# Nanobody replacements at the surface of a Fido domain

The nanobody (VHH) covered a largely helical face of a Fido domain-containing protein, where nonpolar side chains lay bordered by polar residues and loops.

Target sequence: MSTDREIVWLTSDLVQAFHAQQLKLFGGPPGIRDEGALESALGRPVNRVAYAEEAEVDLAELAAAYAFGIAKNHPFIDGNKRAALLALVTFLGLNDLDFLADEAEAVVMIRSLAAGEIDESGLTRWIRDNWPA

Starting binder: EVQLVESGGGLVQPGGSLRLSCAASGSFFDFDILAWYRQAPGKGRELVAGIFFGGDTVYADSVKGRFTISRDNAKNTLYLQMNSLRPEDTAVYYCAFLRPPSLGSPGRVYWGQGTLVTVSS

Here is the predicted structure of the unmutated complex.
Amino acid sequence: MSTDREIVWLTSDLVQAFHAQQLKLFGGPPGIRDEGALESALGRPVNRVAYAEEAEVDLAELAAAYAFGIAKNHPFIDGNKRAALLALVTFLGLNDLDFLADEAEAVVMIRSLAAGEIDESGLTRWIRDNWPA
Amino acid sequence: EVQLVESGGGLVQPGGSLRLSCAASGSFFDFDILAWYRQAPGKGRELVAGIFFGGDTVYADSVKGRFTISRDNAKNTLYLQMNSLRPEDTAVYYCAFLRPPSLGSPGRVYWGQGTLVTVSS
Repeated sequence: MSTDREIVWLTSDLVQAFHAQQLKLFGGPPGIRDEGALESALGRPVNRVAYAEEAEVDLAELAAAYAFGIAKNHPFIDGNKRAALLALVTFLGLNDLDFLADEAEAVVMIRSLAAGEIDESGLTRWIRDNWPA
Repeated sequence: EVQLVESGGGLVQPGGSLRLSCAASGSFFDFDILAWYRQAPGKGRELVAGIFFGGDTVYADSVKGRFTISRDNAKNTLYLQMNSLRPEDTAVYYCAFLRPPSLGSPGRVYWGQGTLVTVSS
């Protein structure tokens, strides 16, 4: 049985839109600090798949790549951790994977990632542990 | 639980117009993004347009100025007005509700079944 389904990718427009909405609701200065940093962050998971020759890259790894890229590259003036979380969860949802971690736990994980307390592989493992059965 | 049903697709000539509808059977939350995606033959599914609860919108560059997303809160319905249609707009169009995580609830995306739009001479 083939596993050749098409991945639904995030776009810069969508990420910028939900980032802007979060700032309207929760406060903070809006805007992009570094457009290249955002492009790089959103390209990270796409490039991972493009260079994967024999091994299938799973969706948890791609979601972690989105979150890592945004949290580390700091593309926005404010709200980068929230944008990383939303990118992670939205990507999984667009690809029919319900991410069941509660919001408070997810915030702690993203904060730990940004602080360097966990790495991208650690985030990937946590995402897999919260995948619906 | 949200169920989404698209309608309004069909065959249209280049330069023509169509209006897509998406009826939703659930409740919206303040943080939900309502969106149209499309999938052309042999390609991945891509964002066309999104609308936030407060009315802000986002559009793919390829449809800006030609497509308009809107909603009717009383009917719980999402719309996509498509004008100046081109052959490259040919795709199955899906509506989506993108629900971010909130306290005690995971995030989730709901998809409709899709409606086919064909733009051909």

All structures and binding effects here were computed and should not be taken as experimental results. Numbering ran sequentially along each chain, without an antibody numbering scheme. Each round made replacements in the incumbent, the best design up to then.

## Round 1: F52Y + V109T

When the binder took on F52Y + V109T, its predicted engagement with the target was severely impaired. Phe52 in CDR2 had rested against target Ala17, Phe18 and Gln21, and Val109 in CDR3 against target Gly93 and Leu94. Both replacements added hydroxyls, but the variant could not be placed reliably, so contacts offered no explanation.

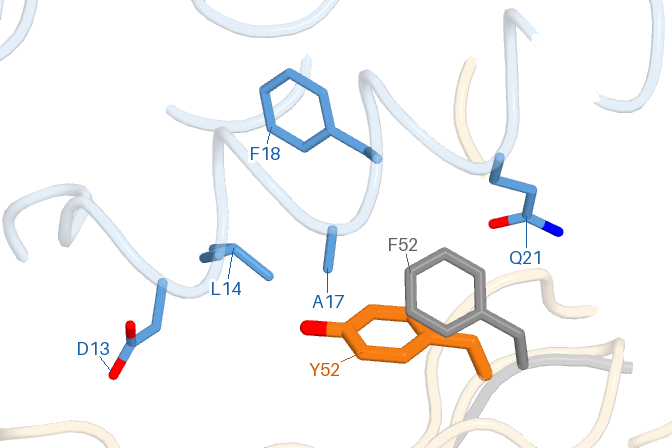
F52Y near target Ala17, Phe18 and Gln21, with the old side chain gray, the new one orange and target residues blue. Throughout, dashed lines are the polar contacts of just the one model drawn; the text follows the consensus of the predictions, so the two can differ.

## Round 2: F52L + G55D + V58K

In the F52L + G55D + V58K variant, modelled recognition of the target was poorer than the incumbent's. Leu52 retained only target Ala17, Lys58 gave up valine's contact with target Asp13, and Asp55 found no lasting partner. Reduced CDR2 packing was a plausible cause.

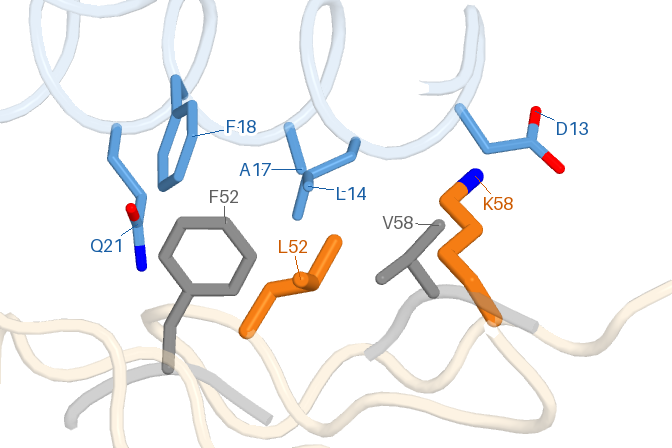
F52L + V58K near target Asp13, Ala17, Phe18 and Gln21.

## Round 3: G54D + P101L

G54D + P101L was expected to strengthen the complex, and the variant became the incumbent. Where glycine had made no stable contact, Asp54 in CDR2 hydrogen-bonded to target Gln21 and formed a salt bridge with Lys24. In CDR3, Leu101 kept proline's contact with target Val89 and added Leu85 and Glu103. Either replacement could have supplied the gain.

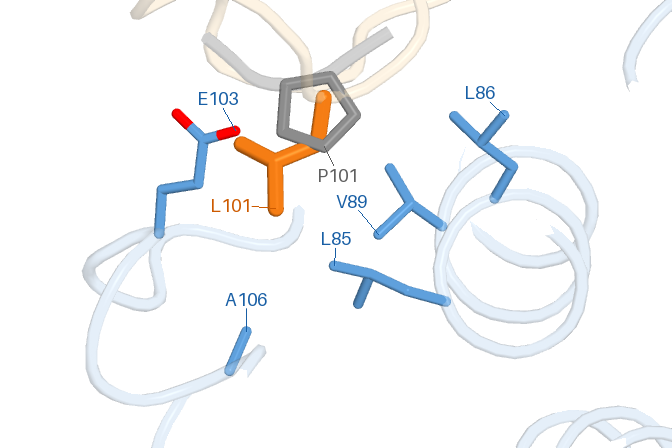
P101L near target Leu85, Val89 and Glu103.

## Round 4: I33L

I33L was predicted to leave the binder better able to bind, and was carried forward. Both isomers touched target Phe18 from CDR1. With leucine, binder Leu98 also reached Phe18 and binder Asp56 hydrogen-bonded to target Gln21, although binder Trp111 lost a backbone hydrogen bond. Moving the side-chain branch perhaps let the neighbors settle better.

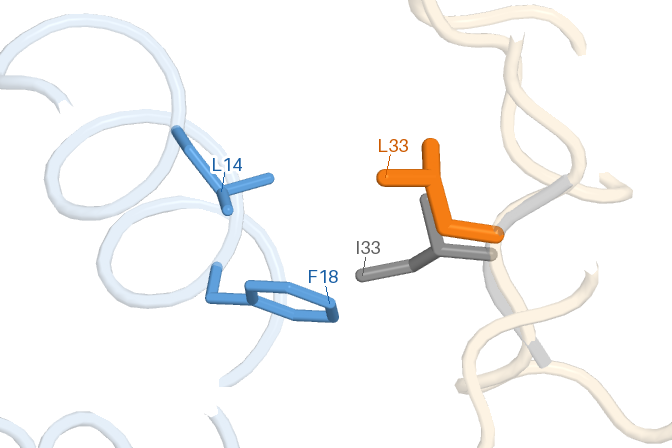
I33L near target Leu14 and Phe18.

## Round 5: V58K + P106W

With V58K + P106W, computed engagement was greatly impaired. Lys58 kept target Ala17 but lost Asp13. In CDR3, Trp106 exchanged proline's contact with target Leu100 for a broad patch including Val89, Phe99 and Ala101. That wider coverage did not translate into a gain, and binder Asp56 lost its hydrogen bond to target Gln21.

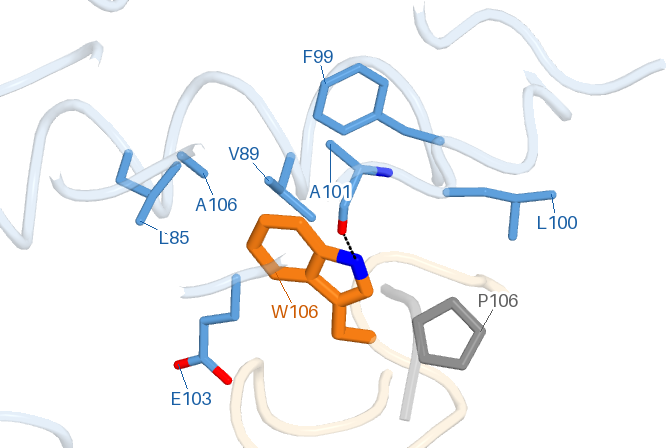
P106W near target Val89, Phe99, Leu100 and Ala101.

## Round 6: F52E + D56T

In the F52E + D56T variant, predicted recognition was far poorer than the incumbent's. Glu52 lost target Phe18, while Thr56 surrendered the hydrogen bond to target Gln21 and the salt bridge with Lys24. Binder Leu33 and Leu98 also left Phe18, suggesting that a charge suited this nonpolar patch poorly.

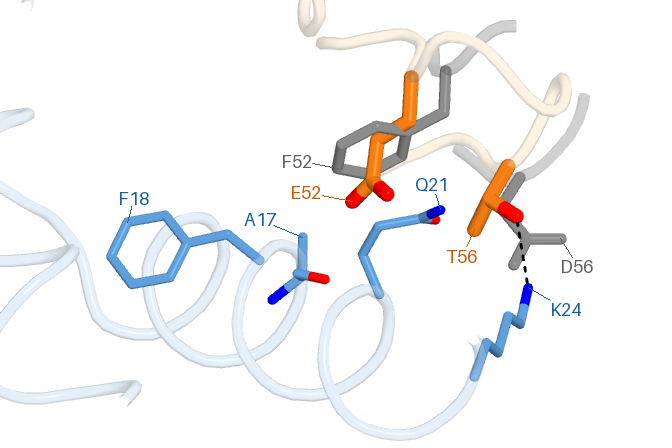
F52E + D56T near target Phe18, Gln21 and Lys24.

## Round 7: F52Q + D54Y + L101M

F52Q + D54Y + L101M was expected to weaken the complex considerably. Gln52 held only target Gln21, and Tyr54 leaned against target Lys24 without aspartate's salt bridge. Met101 traded target Leu85 and Val89 for Phe99. Binder Leu33 and Leu98 again lost target Phe18, though no single replacement could be blamed.

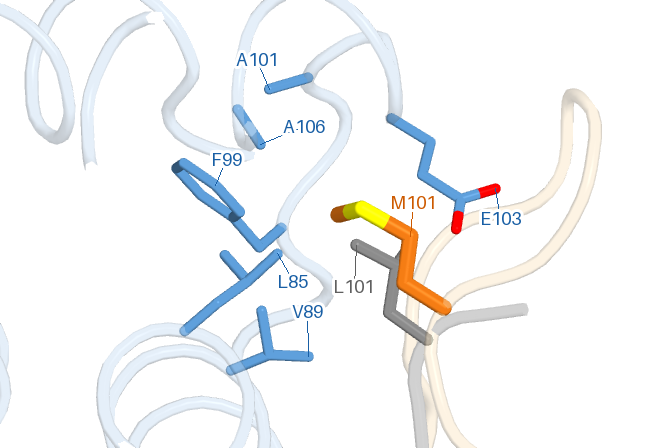
L101M near target Leu85, Val89, Phe99 and Glu103.

## Round 8: S102T

S102T was predicted to leave the binder about as able to bind, and the incumbent stayed. Serine in CDR3 had grazed target Glu103; threonine also brushed Gln22, Leu25 and Phe26. Binder Leu103 lost its backbone hydrogen bond to target Glu103, apparently at little cost.

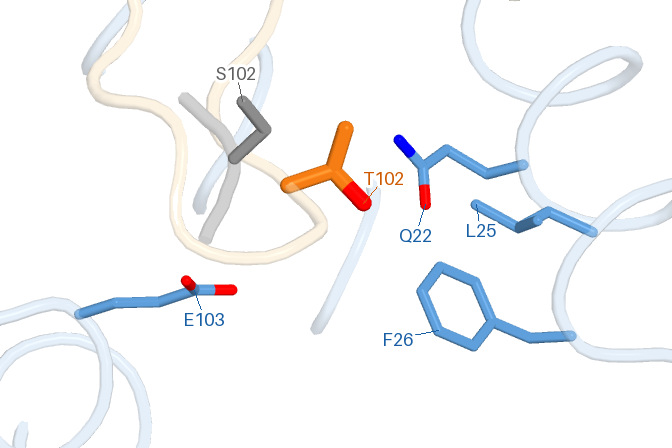
S102T near target Gln22, Leu25, Phe26 and Glu103.

## Round 9: F52S

When the binder took on F52S, modelled engagement was impaired. Serine only skimmed target Gln21 and Lys24, vacating Ala17 and Phe18. Binder Asp54 and Asp56 lost their hydrogen bonds to target Gln21, so the ring probably helped position its polar neighbors.

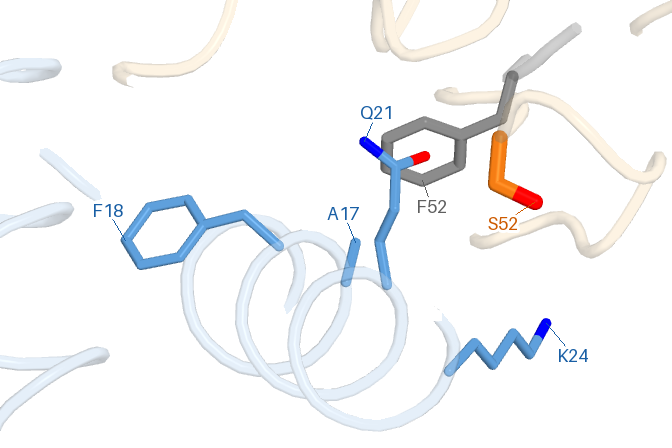
F52S near target Ala17, Phe18, Gln21 and Lys24.

## Round 10: V109L

In the V109L variant, computed recognition was much poorer than the incumbent's. Leucine still met target Gly93 and Leu94, but binder Leu98 lost Leu94, and binder Leu101 and Leu103 lost contacts with target Glu103. The longer side chain may have displaced CDR3.

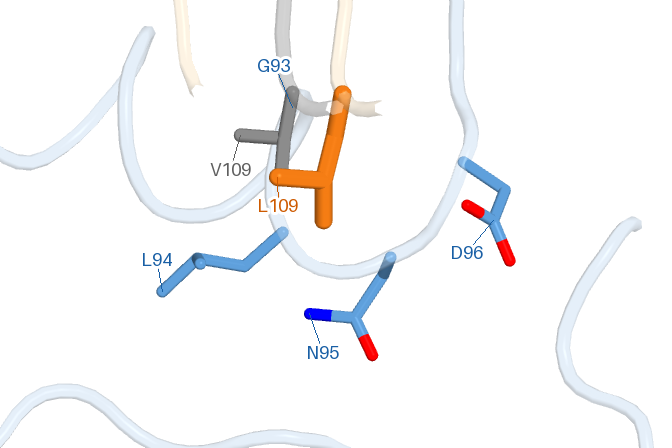
V109L near target Gly93 and Leu94.

## Round 11: V109Q

V109Q was expected to weaken the complex. Glutamine kept target Gly93 but lost Leu94, and binder Leu103 again lost its backbone hydrogen bond. With polar and nonpolar extensions both unfavorable, the site seemed to prefer valine's compact shape.

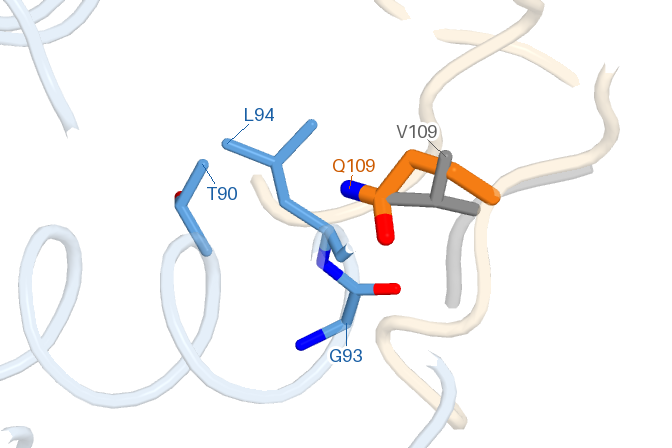
V109Q near target Thr90, Gly93 and Leu94.

## Round 12: F52L + L101P + R108K

F52L + L101P + R108K was predicted to leave the binder less able to bind. Leu52 missed target Phe18, and the aspartate hydrogen bonds to target Gln21 disappeared. The restored Pro101 touched target Leu86 and Val89 but lost Leu85 and Glu103. Lys108 in CDR3 preserved the salt bridge with target Asp98, without arginine's additional packing.

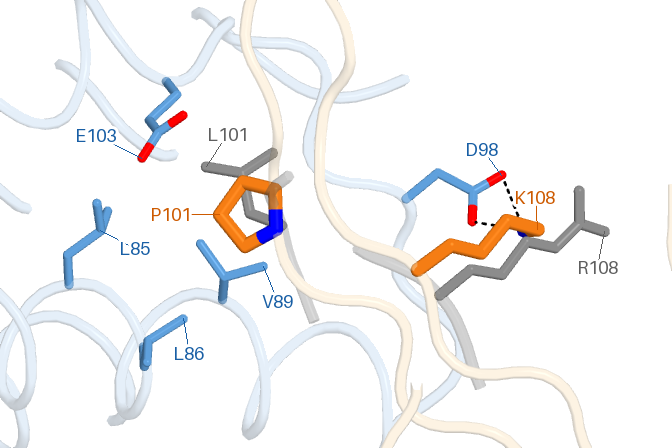
L101P + R108K near target Leu85, Val89, Asp98 and Glu103.

## Round 13: F31W + L33D + L98I

With F31W + L33D + L98I, predicted engagement was heavily impaired. Trp31 in CDR1 lost phenylalanine's contacts with target Gln22 and Leu25. Asp33 scarcely reached target Phe18, and Ile98 in CDR3 kept Phe18 but lost Leu94. Placing a carboxylate beside a nonpolar surface likely contributed.

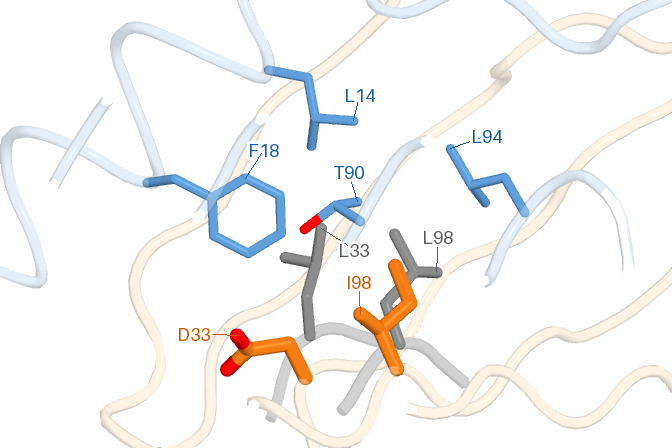
L33D + L98I near target Phe18 and Leu94.

## Round 14: L33Y + D56G

In the L33Y + D56G variant, modelled recognition fell far below the incumbent's. Tyr33 kept target Phe18 and added Leu14, but Gly56 had no side chain to bond with target Gln21 or Lys24. Lost polar bonds, crowding by tyrosine, or both could have been responsible.

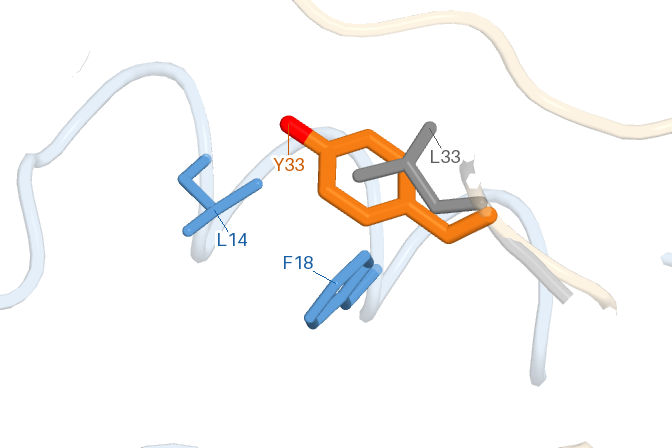
L33Y near target Leu14 and Phe18.

## Round 15: F31V + F52Y + P106V

F31V + F52Y + P106V was expected to leave the complex roughly unchanged, and was not retained. Tyr52 hydrogen-bonded to the backbone of target Ala17 and Phe18, perhaps offsetting lost aspartate bonds to Gln21. Val31 exchanged target Gln22 for Phe26, and Val106 moved from target Leu100 to Val89 and Phe99. Tyrosine thus appeared tolerable here, unlike in its pairing with V109T.

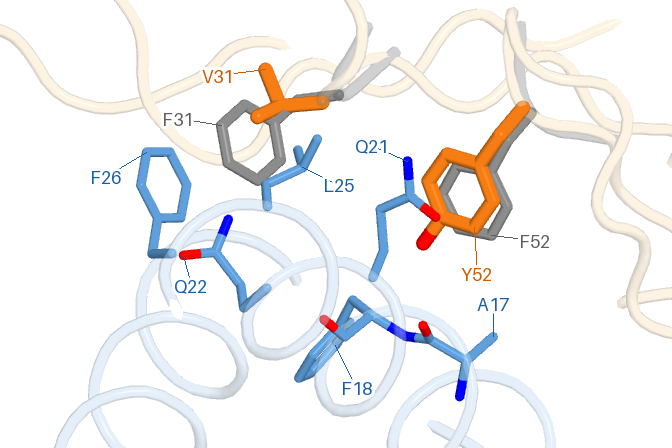
F31V + F52Y near target Ala17, Phe18, Leu25 and Phe26.

## Round 16: F52M

F52M was predicted to leave the binder less able to bind. Methionine reached the same target residues as phenylalanine, yet binder Asp54 and Asp56 lost their hydrogen bonds to target Gln21, and framework Leu47 lost target Leu14. A flexible chain seemingly could not substitute for a rigid ring.

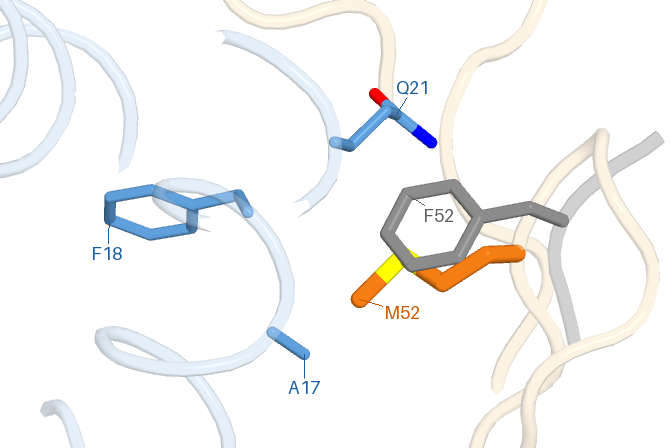
F52M near target Ala17, Phe18 and Gln21.

## Round 17: D54N + S102T + L103S

When the binder took on D54N + S102T + L103S, computed engagement was essentially preserved, and the incumbent stayed. Asn54 kept the hydrogen bond to target Gln21 without the Lys24 salt bridge. Thr102 made no lasting contact, and Ser103 merely grazed target Glu103, losing the backbone hydrogen bond. Both lost bonds looked dispensable in this combination.

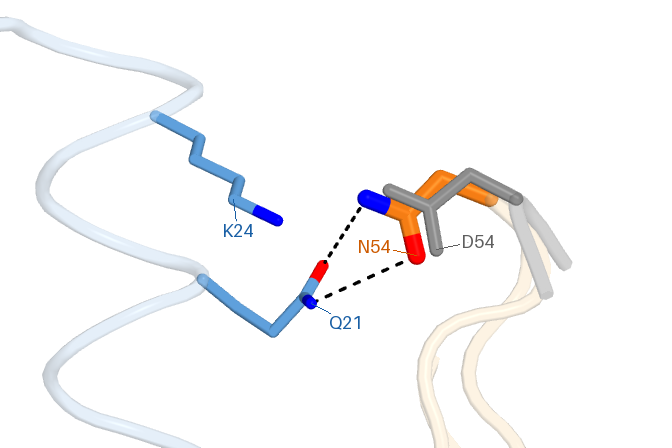
D54N near target Gln21 and Lys24.

## Round 18: G104S + S105L + G107L

In the G104S + S105L + G107L variant, predicted recognition improved over the incumbent's, and all three replacements were kept. These CDR3 positions had made marginal contact at most. Now Leu105 lay against target Val89, Phe99 and Ala101, Leu107 met Val89 and Thr90, and Ser104 brushed Glu103. Binder Leu101 shifted from target Val89 toward Gln21, and binder Leu98 left target Phe18 and Leu94. New nonpolar packing plausibly outweighed the losses, though no replacement was tested alone.

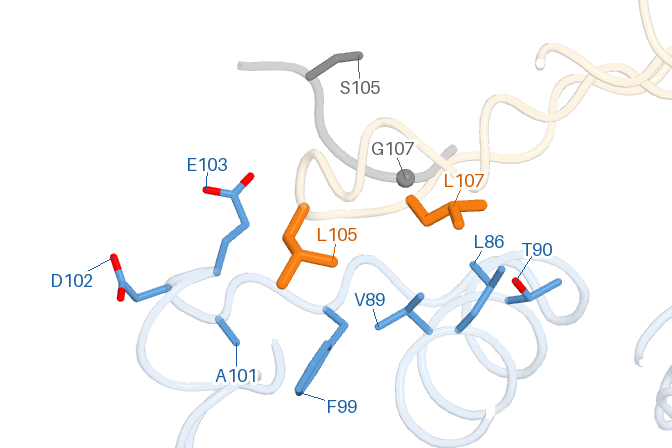
S105L + G107L near target Val89, Thr90, Phe99 and Ala101, with the old binder laid onto the new pose.

## The resulting design

The best design carried I33L + G54D + P101L + G104S + S105L + G107L. It had a confidently modelled interface and was predicted to bind far better than the starting nanobody.

Final binder: EVQLVESGGGLVQPGGSLRLSCAASGSFFDFDLLAWYRQAPGKGRELVAGIFFDGDTVYADSVKGRFTISRDNAKNTLYLQMNSLRPEDTAVYYCAFLRPLSLSLPLRVYWGQGTLVTVSS

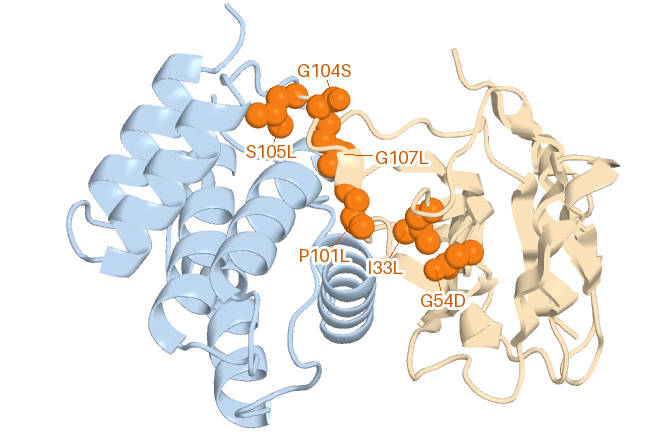
The whole final complex, with the target pale blue, the binder pale orange and side chains differing from the start as orange spheres.

## What the target wanted

The predictions favored nonpolar cover for target Ala17 and Phe18, from an aromatic ring at binder position 52 and leucine at 33. Beside these, binder Asp54 and Asp56 paired with target Gln21 and Lys24, although asparagine appeared acceptable at 54.

In CDR3, the predictions favored leucines at 105 and 107 over target Val89 and its neighbors, and compact Val109 against target Gly93 and Leu94. Binder Leu101 ended up against target Gln21, Gln22 and Leu25, while Arg108 paired with target Asp98. Framework Tyr37 and Trp111 also covered target Leu94 but were never varied.

The computed outcomes argued against nonaromatic residues at binder position 52 and longer side chains at 109. Combinations that put a charge beside target Phe18, removed binder Asp56 or introduced Lys58 also fared poorly, though those replacements were never isolated.